Edits to a helical minibinder against ribonuclease VapC

The target is the bacterial ribonuclease VapC.

Target sequence: MILDSSALLAILQGEEGFEDLARTALAGQCRMSAATWLEVGIVADQRSSTHGARLDDLLRELAVEVVPVTARDAEVARTAYRRFGRGSGHPARLNYGDCFSYALSVTSGEPLLFVGDDLAATDVLPARR

Starting binder sequence: DYRRVLRRLRRRFEEYKRELRELREAGGDLAAYARVSSAFSRLLRRARRFAPRNARRLSEEEREELVSAALEVFLEAFRFFRAA

Co-folded model of the target and the binder:
């Protein structure tokens, strides 16, 4: 399964329902885009060096594989932003970071683990119900 | 036999859960934590290979028990960081 930044941050911060997200992640092989890794890393490091270290441990504990962004992934991400991005008129209103998680899910054929309504409004295959 | 492997995986998860709890209660040795966390990650990778290879033999209950054992280790590691 592909991990979106929204799911990782929910787990990292212990948000309500994080245990279900963690259970889902533990049940399958976890991968994430290198772009998603940078996104969550920036958020965690901005909070503190302690939060950055906690993110690194979380990724280790979930055994997450970081996958490089290919030119194909970037093409799919660009198309996704055109279709679902802010300013597209589509209710998904994806941001820049969402597009990389979406693209990796599409190019890999793996379901995406996320929270919130934005990615849910797309045609992405959800890792959970 | 897959049942023997399944019981061994669950026992190993329970062992790591206890080790993490003991480390947290003893004041949190970060080097020891890192060793146990790495061992847990390796065991989780092994469990993830085992489950699909035995998908037709494993009951839903057996799969859920294996995931629950892993989750308990993960939650104990999470508590370690909140205490540290």
């Amino acid at each position: 399964m592909i991990l979106d930044s929204s799911a990782l941050l929910a787990i990292l911060q212990g948000e309500e329902g994080f245990e279900d997200l963690a259970r889902t992640a533990l049940a399958g092989q976890c991968r994430m885009s290198a772009a998603t890794w940078l996104e969550v890393g920036i958020v965690a490091d901005q909070r503190s060096s302690t939060h950055g270290a906690r993110l690194d441990d979380l990724l280790r504990e979930l055994a997450v594989e970081v996958v490089p962004v290919t030119a194909r992934d970037a093409e799919v991400a660009r198309t996704a932003y055109r279709r679902f991005g802010r300013g597209s008129g589509h209710p998904a209103r994806l941001n820049y970071g969402d597009c990389f998680s979406y693209a990796l899910s599409v190019t890999s054929g793996e379901p995406l683990l996320f929270v919130g309504d934005d990615l849910a409004a797309t045609d992405v295959l959800p890792a959970r119900r | 036999d897959y049942r023997r492997v399944l019981r061994r995986l669950r026992r190993r998860f329970e062992e790591y859960k206890r080790e993490l709890r003991e480390l947290r209660e003893a004041g949190g040795d970060l080097a020891a934590y890192a060793r146990v966390s790495s061992a847990f990650s390796r065991l989780l990778r092994r469990a993830r290979r085992f489950a699909p290879r035995n998908a037709r033999r494993l009951s839903e209950e057996e799969r859920e028990e294996l995931v629950s054992a892993a989750l308990e280790v993960f939650l104990e590691a999470f508590r370690f960081f909140r205490a540290a």

All structures and binding effects here are model predictions, and experiments might show something different.

1. The binder receives arginine in place of Leu30 (helix 2) and alanine in place of Val73 (helix 3), neither of which steadily touches the target. The variant is predicted to bind better and becomes the parent sequence. Arg30 packs against target Ala53 and forms a salt bridge with Asp57, despite lying near the like-charged Arg60. Ala73 makes no steady contact, so the salt bridge is the likelier source of the gain.

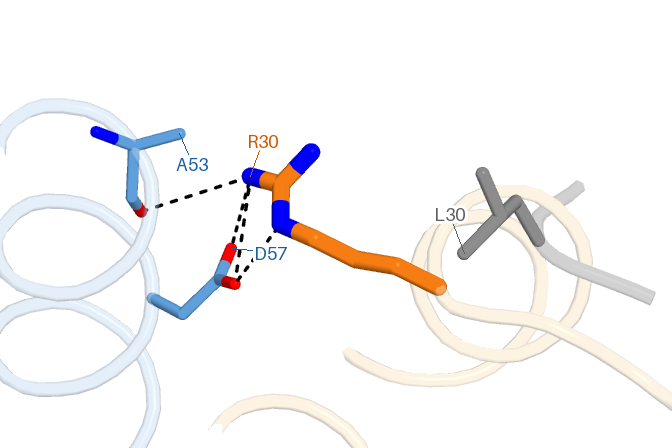
Arginine in place of Leu30 near target Ala53 and Asp57, with the old side chain gray, the new one orange and target residues blue. Throughout, dashed lines are the polar contacts of just the one model drawn; the text goes by what most predictions agree on, which may be fewer bonds.

2. Helix 2 takes alanine in place of Ser37, which hydrogen-bonds to target Arg60, and asparagine in place of Ser41, which grazes target Arg60 and Ala63. Predicted binding is far worse, and no reliable pose emerges. Alanine cannot keep the hydrogen bond, and asparagine may fit poorly against the target.

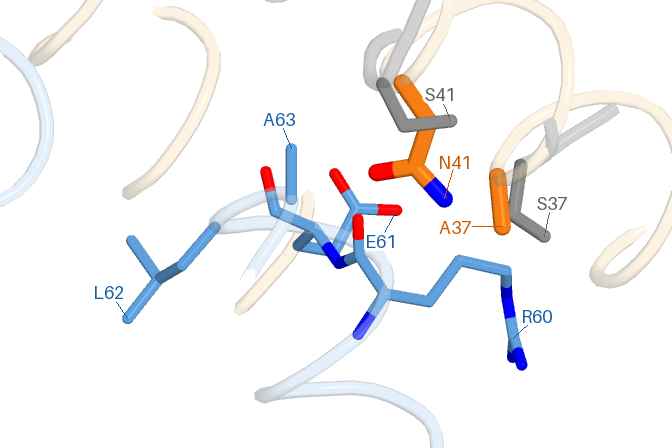
Alanine in place of Ser37 and asparagine in place of Ser41, beside target Arg60 to Ala63.

3. This round puts valine in place of Arg30, the partner of target Asp57, and glutamine in place of Phe40, which lies against target Glu61. The variant underperforms heavily in silico. The binder shifts, with Val30 meeting target Thr50 and Gln40 only brushing Arg54 and Glu61. Losing both the salt bridge and an aromatic surface probably loosens helix 2.

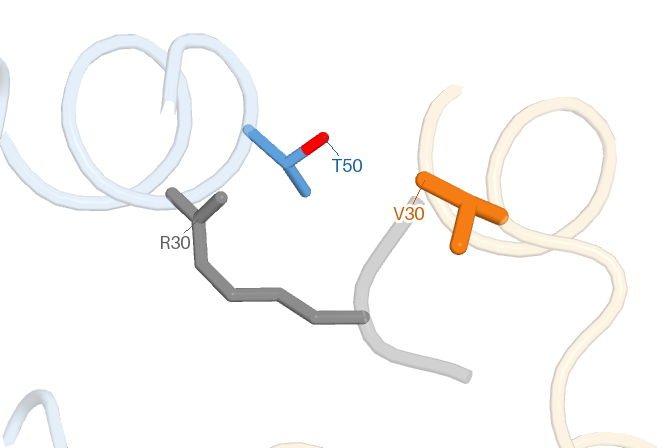
Valine in place of Arg30, with target Thr50.

4. The edits are leucine in place of Tyr33, which touches target Asp57 and hydrogen-bonds to Glu61, and lysine in place of Leu71, which rests on target Ala22, Arg23 and Leu26. The design is predicted to bind far worse and has no dependable placement. Lysine likely suffers from bringing a positive charge to a largely nonpolar patch beside an arginine.

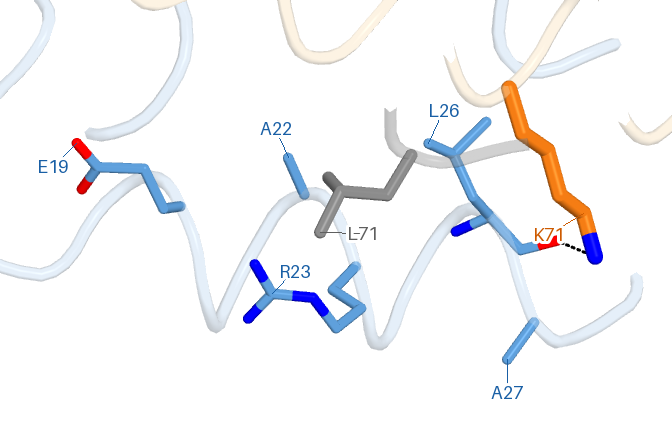
Lysine in place of Leu71, near target Ala22, Arg23 and Leu26.

5. The binder takes tyrosine in place of Arg49 and valine in place of Ala77, which only graze target Gln29 and Glu61, respectively. In silico it underperforms by a wide margin, without a convincing pose. Such faint contacts do not explain the loss, although branched valine could crowd the interface or weaken helix 3.

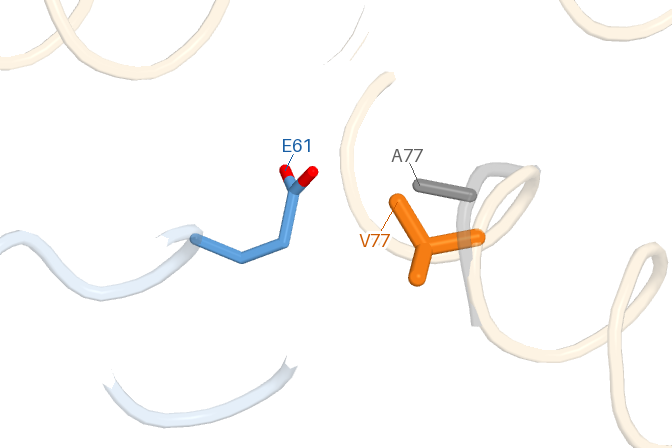
Valine in place of Ala77, beside target Glu61.

6. Histidine goes in place of Arg45, which contacts target Ala63, and asparagine in place of Phe78, which covers target Ile11 and Phe18. Binding is predicted to be worse. His45 keeps its contact and hydrogen-bonds to the backbone of target Arg60, while Asn78 hydrogen-bonds to target Arg54. These bonds apparently do not repay the hydrophobic packing lost with Phe78.

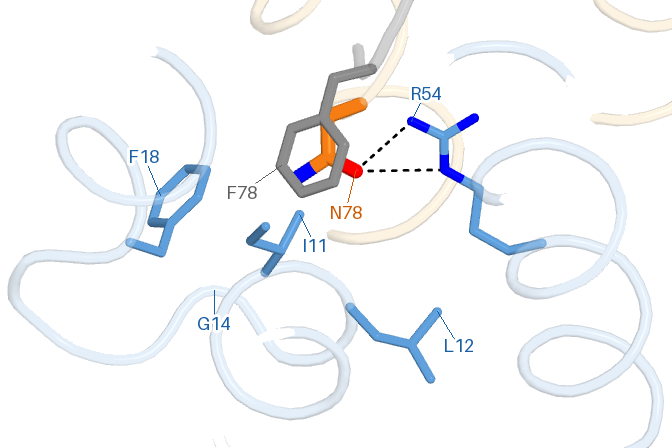
Asparagine in place of Phe78, near target Ile11, Phe18 and Arg54.

7. This variant has glutamate in place of Tyr33, next to target Asp57 and Glu61, and valine in place of Phe74, which nestles among target Ala22, Leu26, Leu58, Glu61 and Leu62. It is predicted to bind far worse, with its position unresolved. Glutamate would face like charges, and valine is probably too small for the hydrophobic hollow.

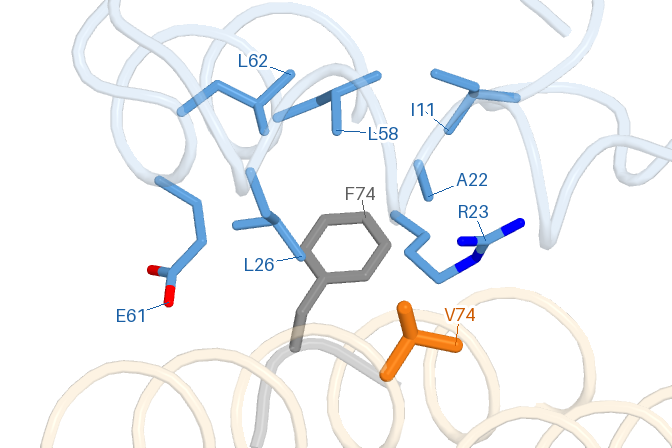
Valine in place of Phe74, among target Ala22, Leu26, Leu58 and Leu62.

8. Helix 3 receives methionine in place of Leu71, tryptophan in place of Phe74 and tyrosine in place of Phe81. The first two sit on the patch around target Leu26, while Phe81 contacts target Asp57 and bonds to Arg54 through its backbone. The variant greatly underperforms in silico. Yet Met71 extends to target Glu19, Trp74 reaches Ile11 and Phe18 and hydrogen-bonds to Glu61, and Tyr81 hydrogen-bonds to Asp57. These contacts leave the loss unexplained, though the larger rings may strain the fit.

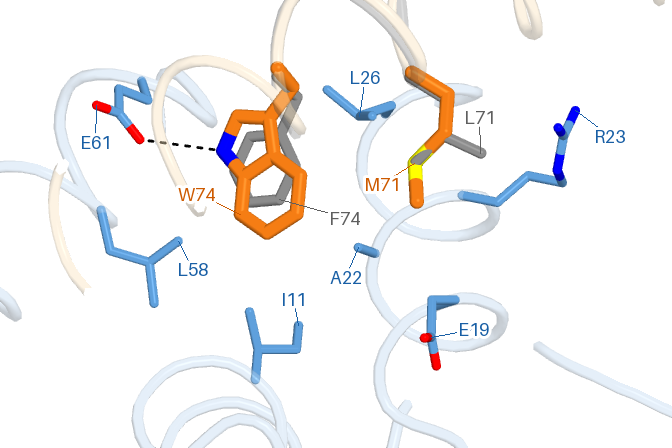
Tryptophan in place of Phe74 and methionine in place of Leu71, near target Ile11, Glu19, Leu26 and Glu61.

9. The edits are tryptophan in place of Tyr33, which bonds to target Glu61, and proline in place of Ala77, which skims the same residue. Predicted binding is much worse, and no pose is trustworthy. Proline lacks a backbone amide hydrogen and likely distorts helix 3, which could mask any effect of tryptophan.

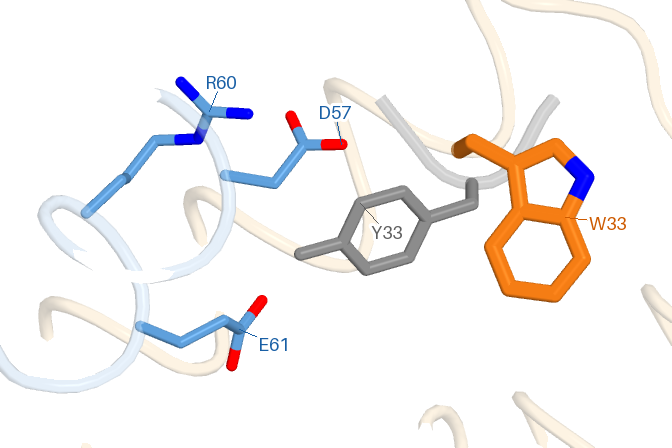
Tryptophan in place of Tyr33, near target Asp57, Arg60 and Glu61.

10. The binder gets leucine in place of Tyr16 (helix 1), glutamine in place of Leu44 and isoleucine in place of Ser68. Tyr16 and Ser68 hydrogen-bond to target Glu61 and Arg23, respectively, and Leu44 leans on target Leu26 and Leu62. The design underperforms severely in silico and finds no settled pose. Each edit mismatches its surroundings, removing a hydroxyl or setting a polar group against leucines, so any could contribute.

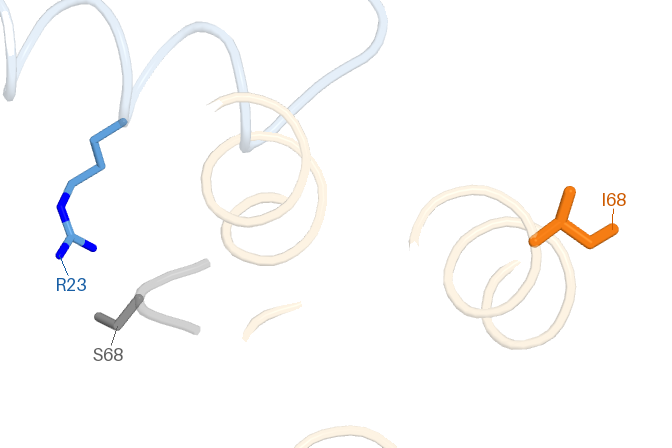
Isoleucine in place of Ser68, beside target Arg23.

11. Helix 2 takes valine in place of Arg45, which touches target Ala63, and leucine in place of Arg48, which hydrogen-bonds to the backbone of target Ala25, Gly28 and Leu62. The result is predicted to bind far worse, with no reliable placement. Leucine cannot bond to those backbone groups, a plausible cause of the loss.

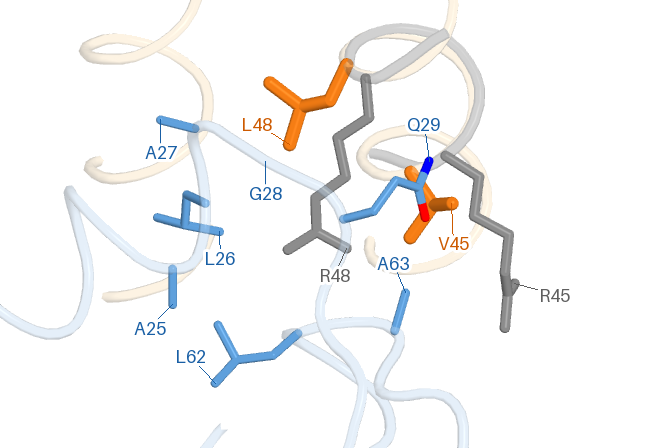
Leucine in place of Arg48 and valine in place of Arg45, near target Ala25, Gly28, Leu62 and Ala63.

12. This round introduces glutamate in place of Ser37, histidine in place of Val67 and methionine in place of Phe78. On the target, Ser37 bonds to Arg60, Val67 meets Arg23 and Ala27, and Phe78 covers Ile11 and Phe18. In silico the variant falls far below the parent sequence. It docks differently, with Glu37 pairing with target Arg23, His67 against Leu12 to Gly14, and Met78 on Leu26 and Leu62. The relocation suggests that the edits spoil the original fit.

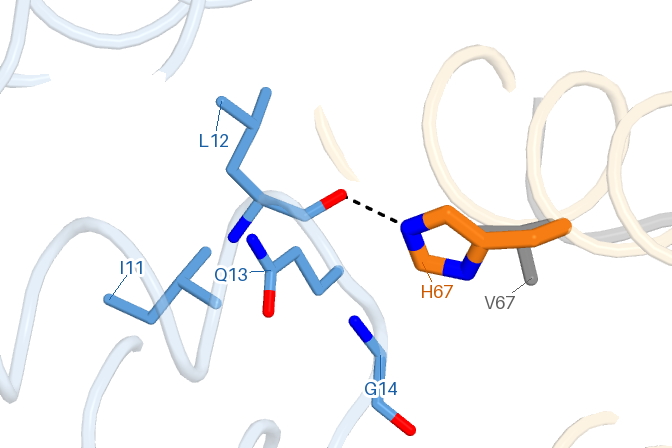
Histidine in place of Val67, with target Ile11 to Gly14.

13. Arginine goes in place of Leu44 and histidine in place of Leu71, both of which press on target Leu26. The variant is predicted to bind much worse, and its pose is uncertain. Polar side chains are probably costly to bury against this hydrophobic surface.

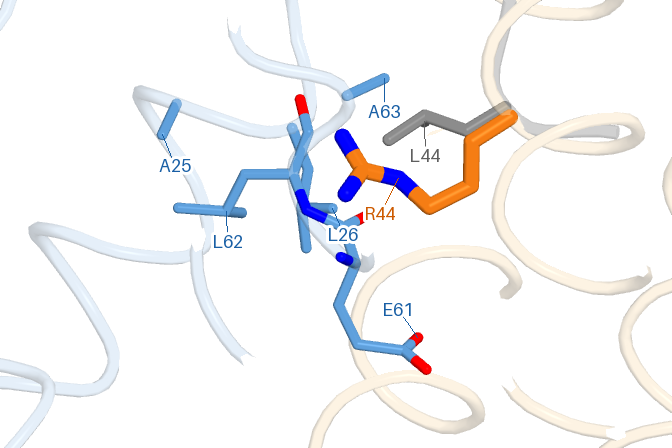
Arginine in place of Leu44, near target Leu26 and Leu62.

14. The binder carries tyrosine in place of Leu44, alanine in place of Phe74 and tyrosine in place of Phe78. The original residues together cover target Ile11, Phe18, Leu26, Leu58 and Leu62. The design underperforms badly in silico, yielding no credible pose. Alanine would leave a cavity, and the tyrosines may add bulk and hydroxyls where neither fits.

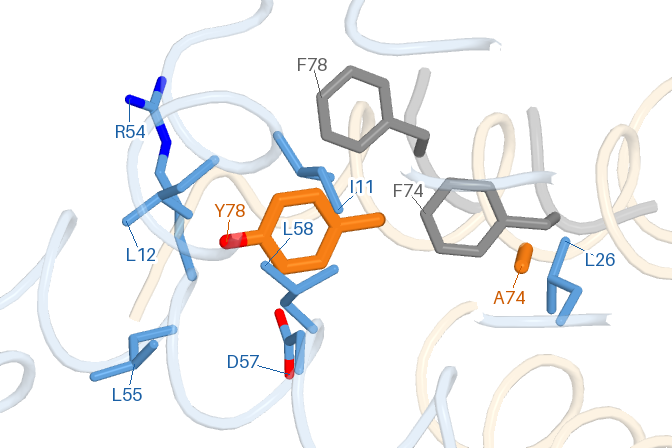
Tyrosine in place of Phe78 and alanine in place of Phe74, near target Ile11, Leu26 and Leu58.

15. The edits are phenylalanine in place of Tyr33, leucine in place of Phe74 and histidine in place of Arg82. Tyr33 bonds to target Glu61, Phe74 fills the hollow by target Leu58, and Arg82 bonds to the backbone of target Gln13. The variant is predicted to bind worse. Phe33 touches only target Asp57, His82 has no lasting contact, and Leu74 loses target Ala22, Leu58 and Leu62. An underfilled hollow is a likely contributor.

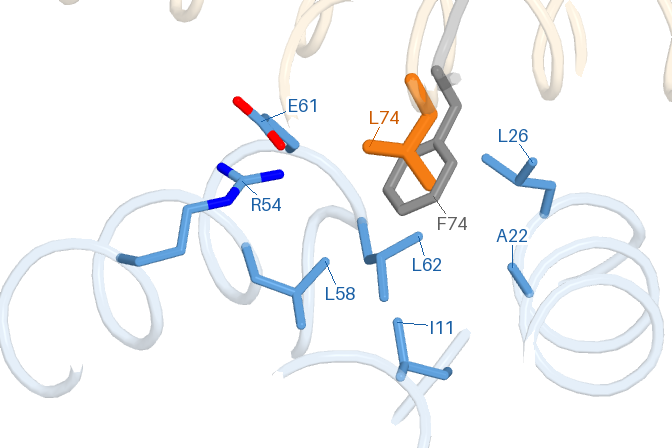
Leucine in place of Phe74, among target Ala22, Leu26, Leu58, Glu61 and Leu62.

16. This round combines phenylalanine in place of Tyr33, glutamine in place of Arg48 and arginine in place of Glu64. Tyr33 bonds to target Glu61, Arg48 bonds to the backbone around target Gly28, and Glu64 grazes target Arg23. The variant outperforms the parent sequence in silico and replaces it. Gln48 hydrogen-bonds to the backbone of target Leu26 and Gly28, Phe33 lies against Asp57 and Glu61, and Arg64 makes no steady contact. Binder Ser37 gains a bond to target Glu61, perhaps covering for the lost hydroxyl, but no edit can be credited alone.

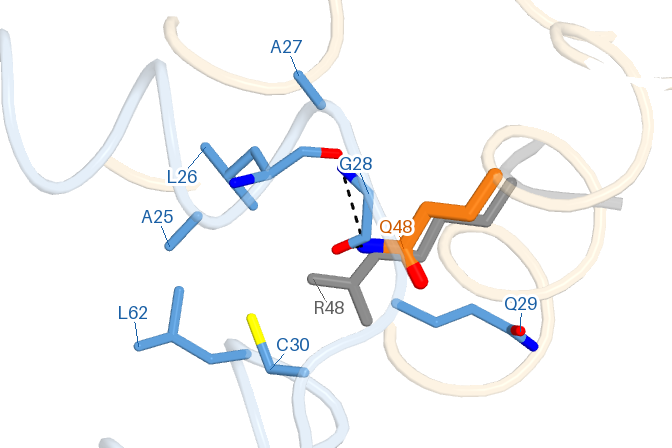
Glutamine in place of Arg48, beside target Leu26, Gly28 and Gln29.

17. The binder takes lysine in place of Arg45, arginine in place of Pro52 and alanine in place of Phe81. Arg45 bonds to the backbone of target Ala63, Pro52 has no regular partner, and Phe81 rests on target Arg54, Asp57 and Leu58. Predicted binding is worse. Lys45 keeps its packing but not the bond, Arg52 brushes target Gln29, and Ala81 loses contact. Removing the ring probably accounts for part of the decline.

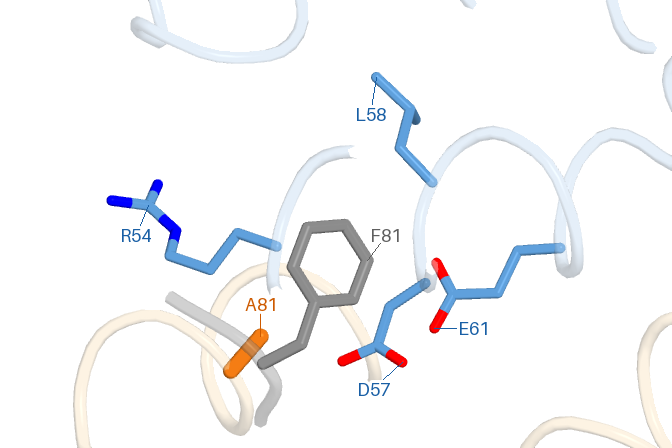
Alanine in place of Phe81, near target Arg54, Asp57 and Leu58.

18. Helix 2 receives valine in place of Ser41, which bonds to the backbone of target Arg60, and methionine in place of Ala51, which has no steady contact. This design is predicted to bind better and becomes the parent sequence. Val41 packs against target Arg60 and Ala63, and Met51 reaches target Ala27. The added nonpolar contact seems to outweigh the lost bond and the contacts given up by binder Tyr16 and Phe33.

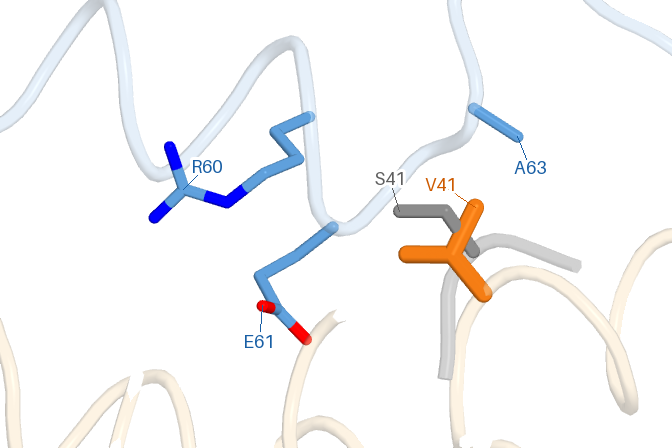
Valine in place of Ser41, near target Arg60, Glu61 and Ala63.

19. Isoleucine goes in place of Leu44, which spans target Leu26 and Leu62, and tyrosine in place of Phe81, which contacts target Arg54, Asp57, Leu58 and Glu61. The variant underperforms greatly in silico. Ile44 no longer reaches target Leu62, and Tyr81 retains only Arg54 and Asp57. Both lose hold of a target leucine, suggesting that exact shape matters even between similar side chains.

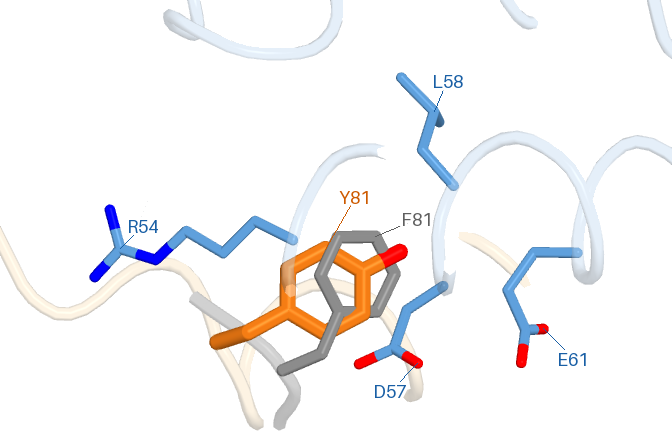
Tyrosine in place of Phe81, near target Arg54, Asp57, Leu58 and Glu61.

The best design overall comes from round 18 and also carries the edits of rounds 1 and 16. It is predicted to bind far better than the starting binder, with a confidently modelled interface.

Final binder sequence: DYRRVLRRLRRRFEEYKRELRELREAGGDRAAFARVSSAFVRLLRRAQRFMPRNARRLSEEERRELVSAALEAFLEAFRFFRAA

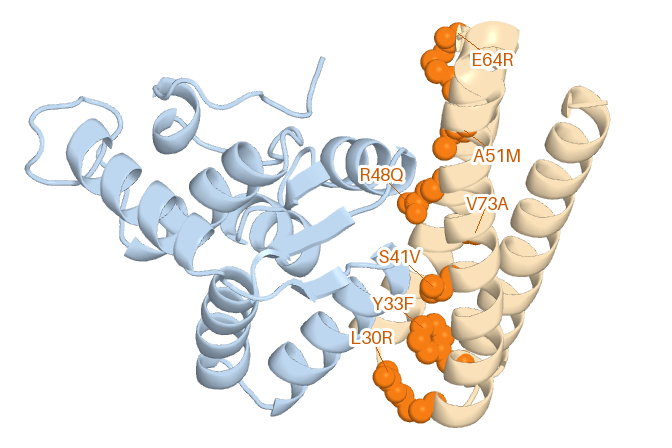
The final complex, with the target pale blue, the binder pale orange and side chains that differ from the start as orange spheres.

Against VapC, the predictions favor a closely fitted hydrophobic face on binder helices 2 and 3. Leu44, Leu71 and Phe74 cover the patch around target Leu26, Phe78 covers target Ile11 and Phe18, and Phe81 lies over target Arg54, Asp57 and Leu58. Every variant altering these binder residues fares worse, although always alongside other edits.

Around this core, the favored binder has arginine at 30 for target Asp57, serines at 37 and 68 for target Arg60 and Arg23, and a hydrogen-bond donor such as glutamine at 48 for the backbone near target Gly28. Nonpolar Val41 and Met51 extend the packing, and position 33 can do without its hydroxyl. The predictions argue against polar or charged groups in the core, smaller or larger replacements for Phe74, tyrosine at 81, and valine or proline at 77.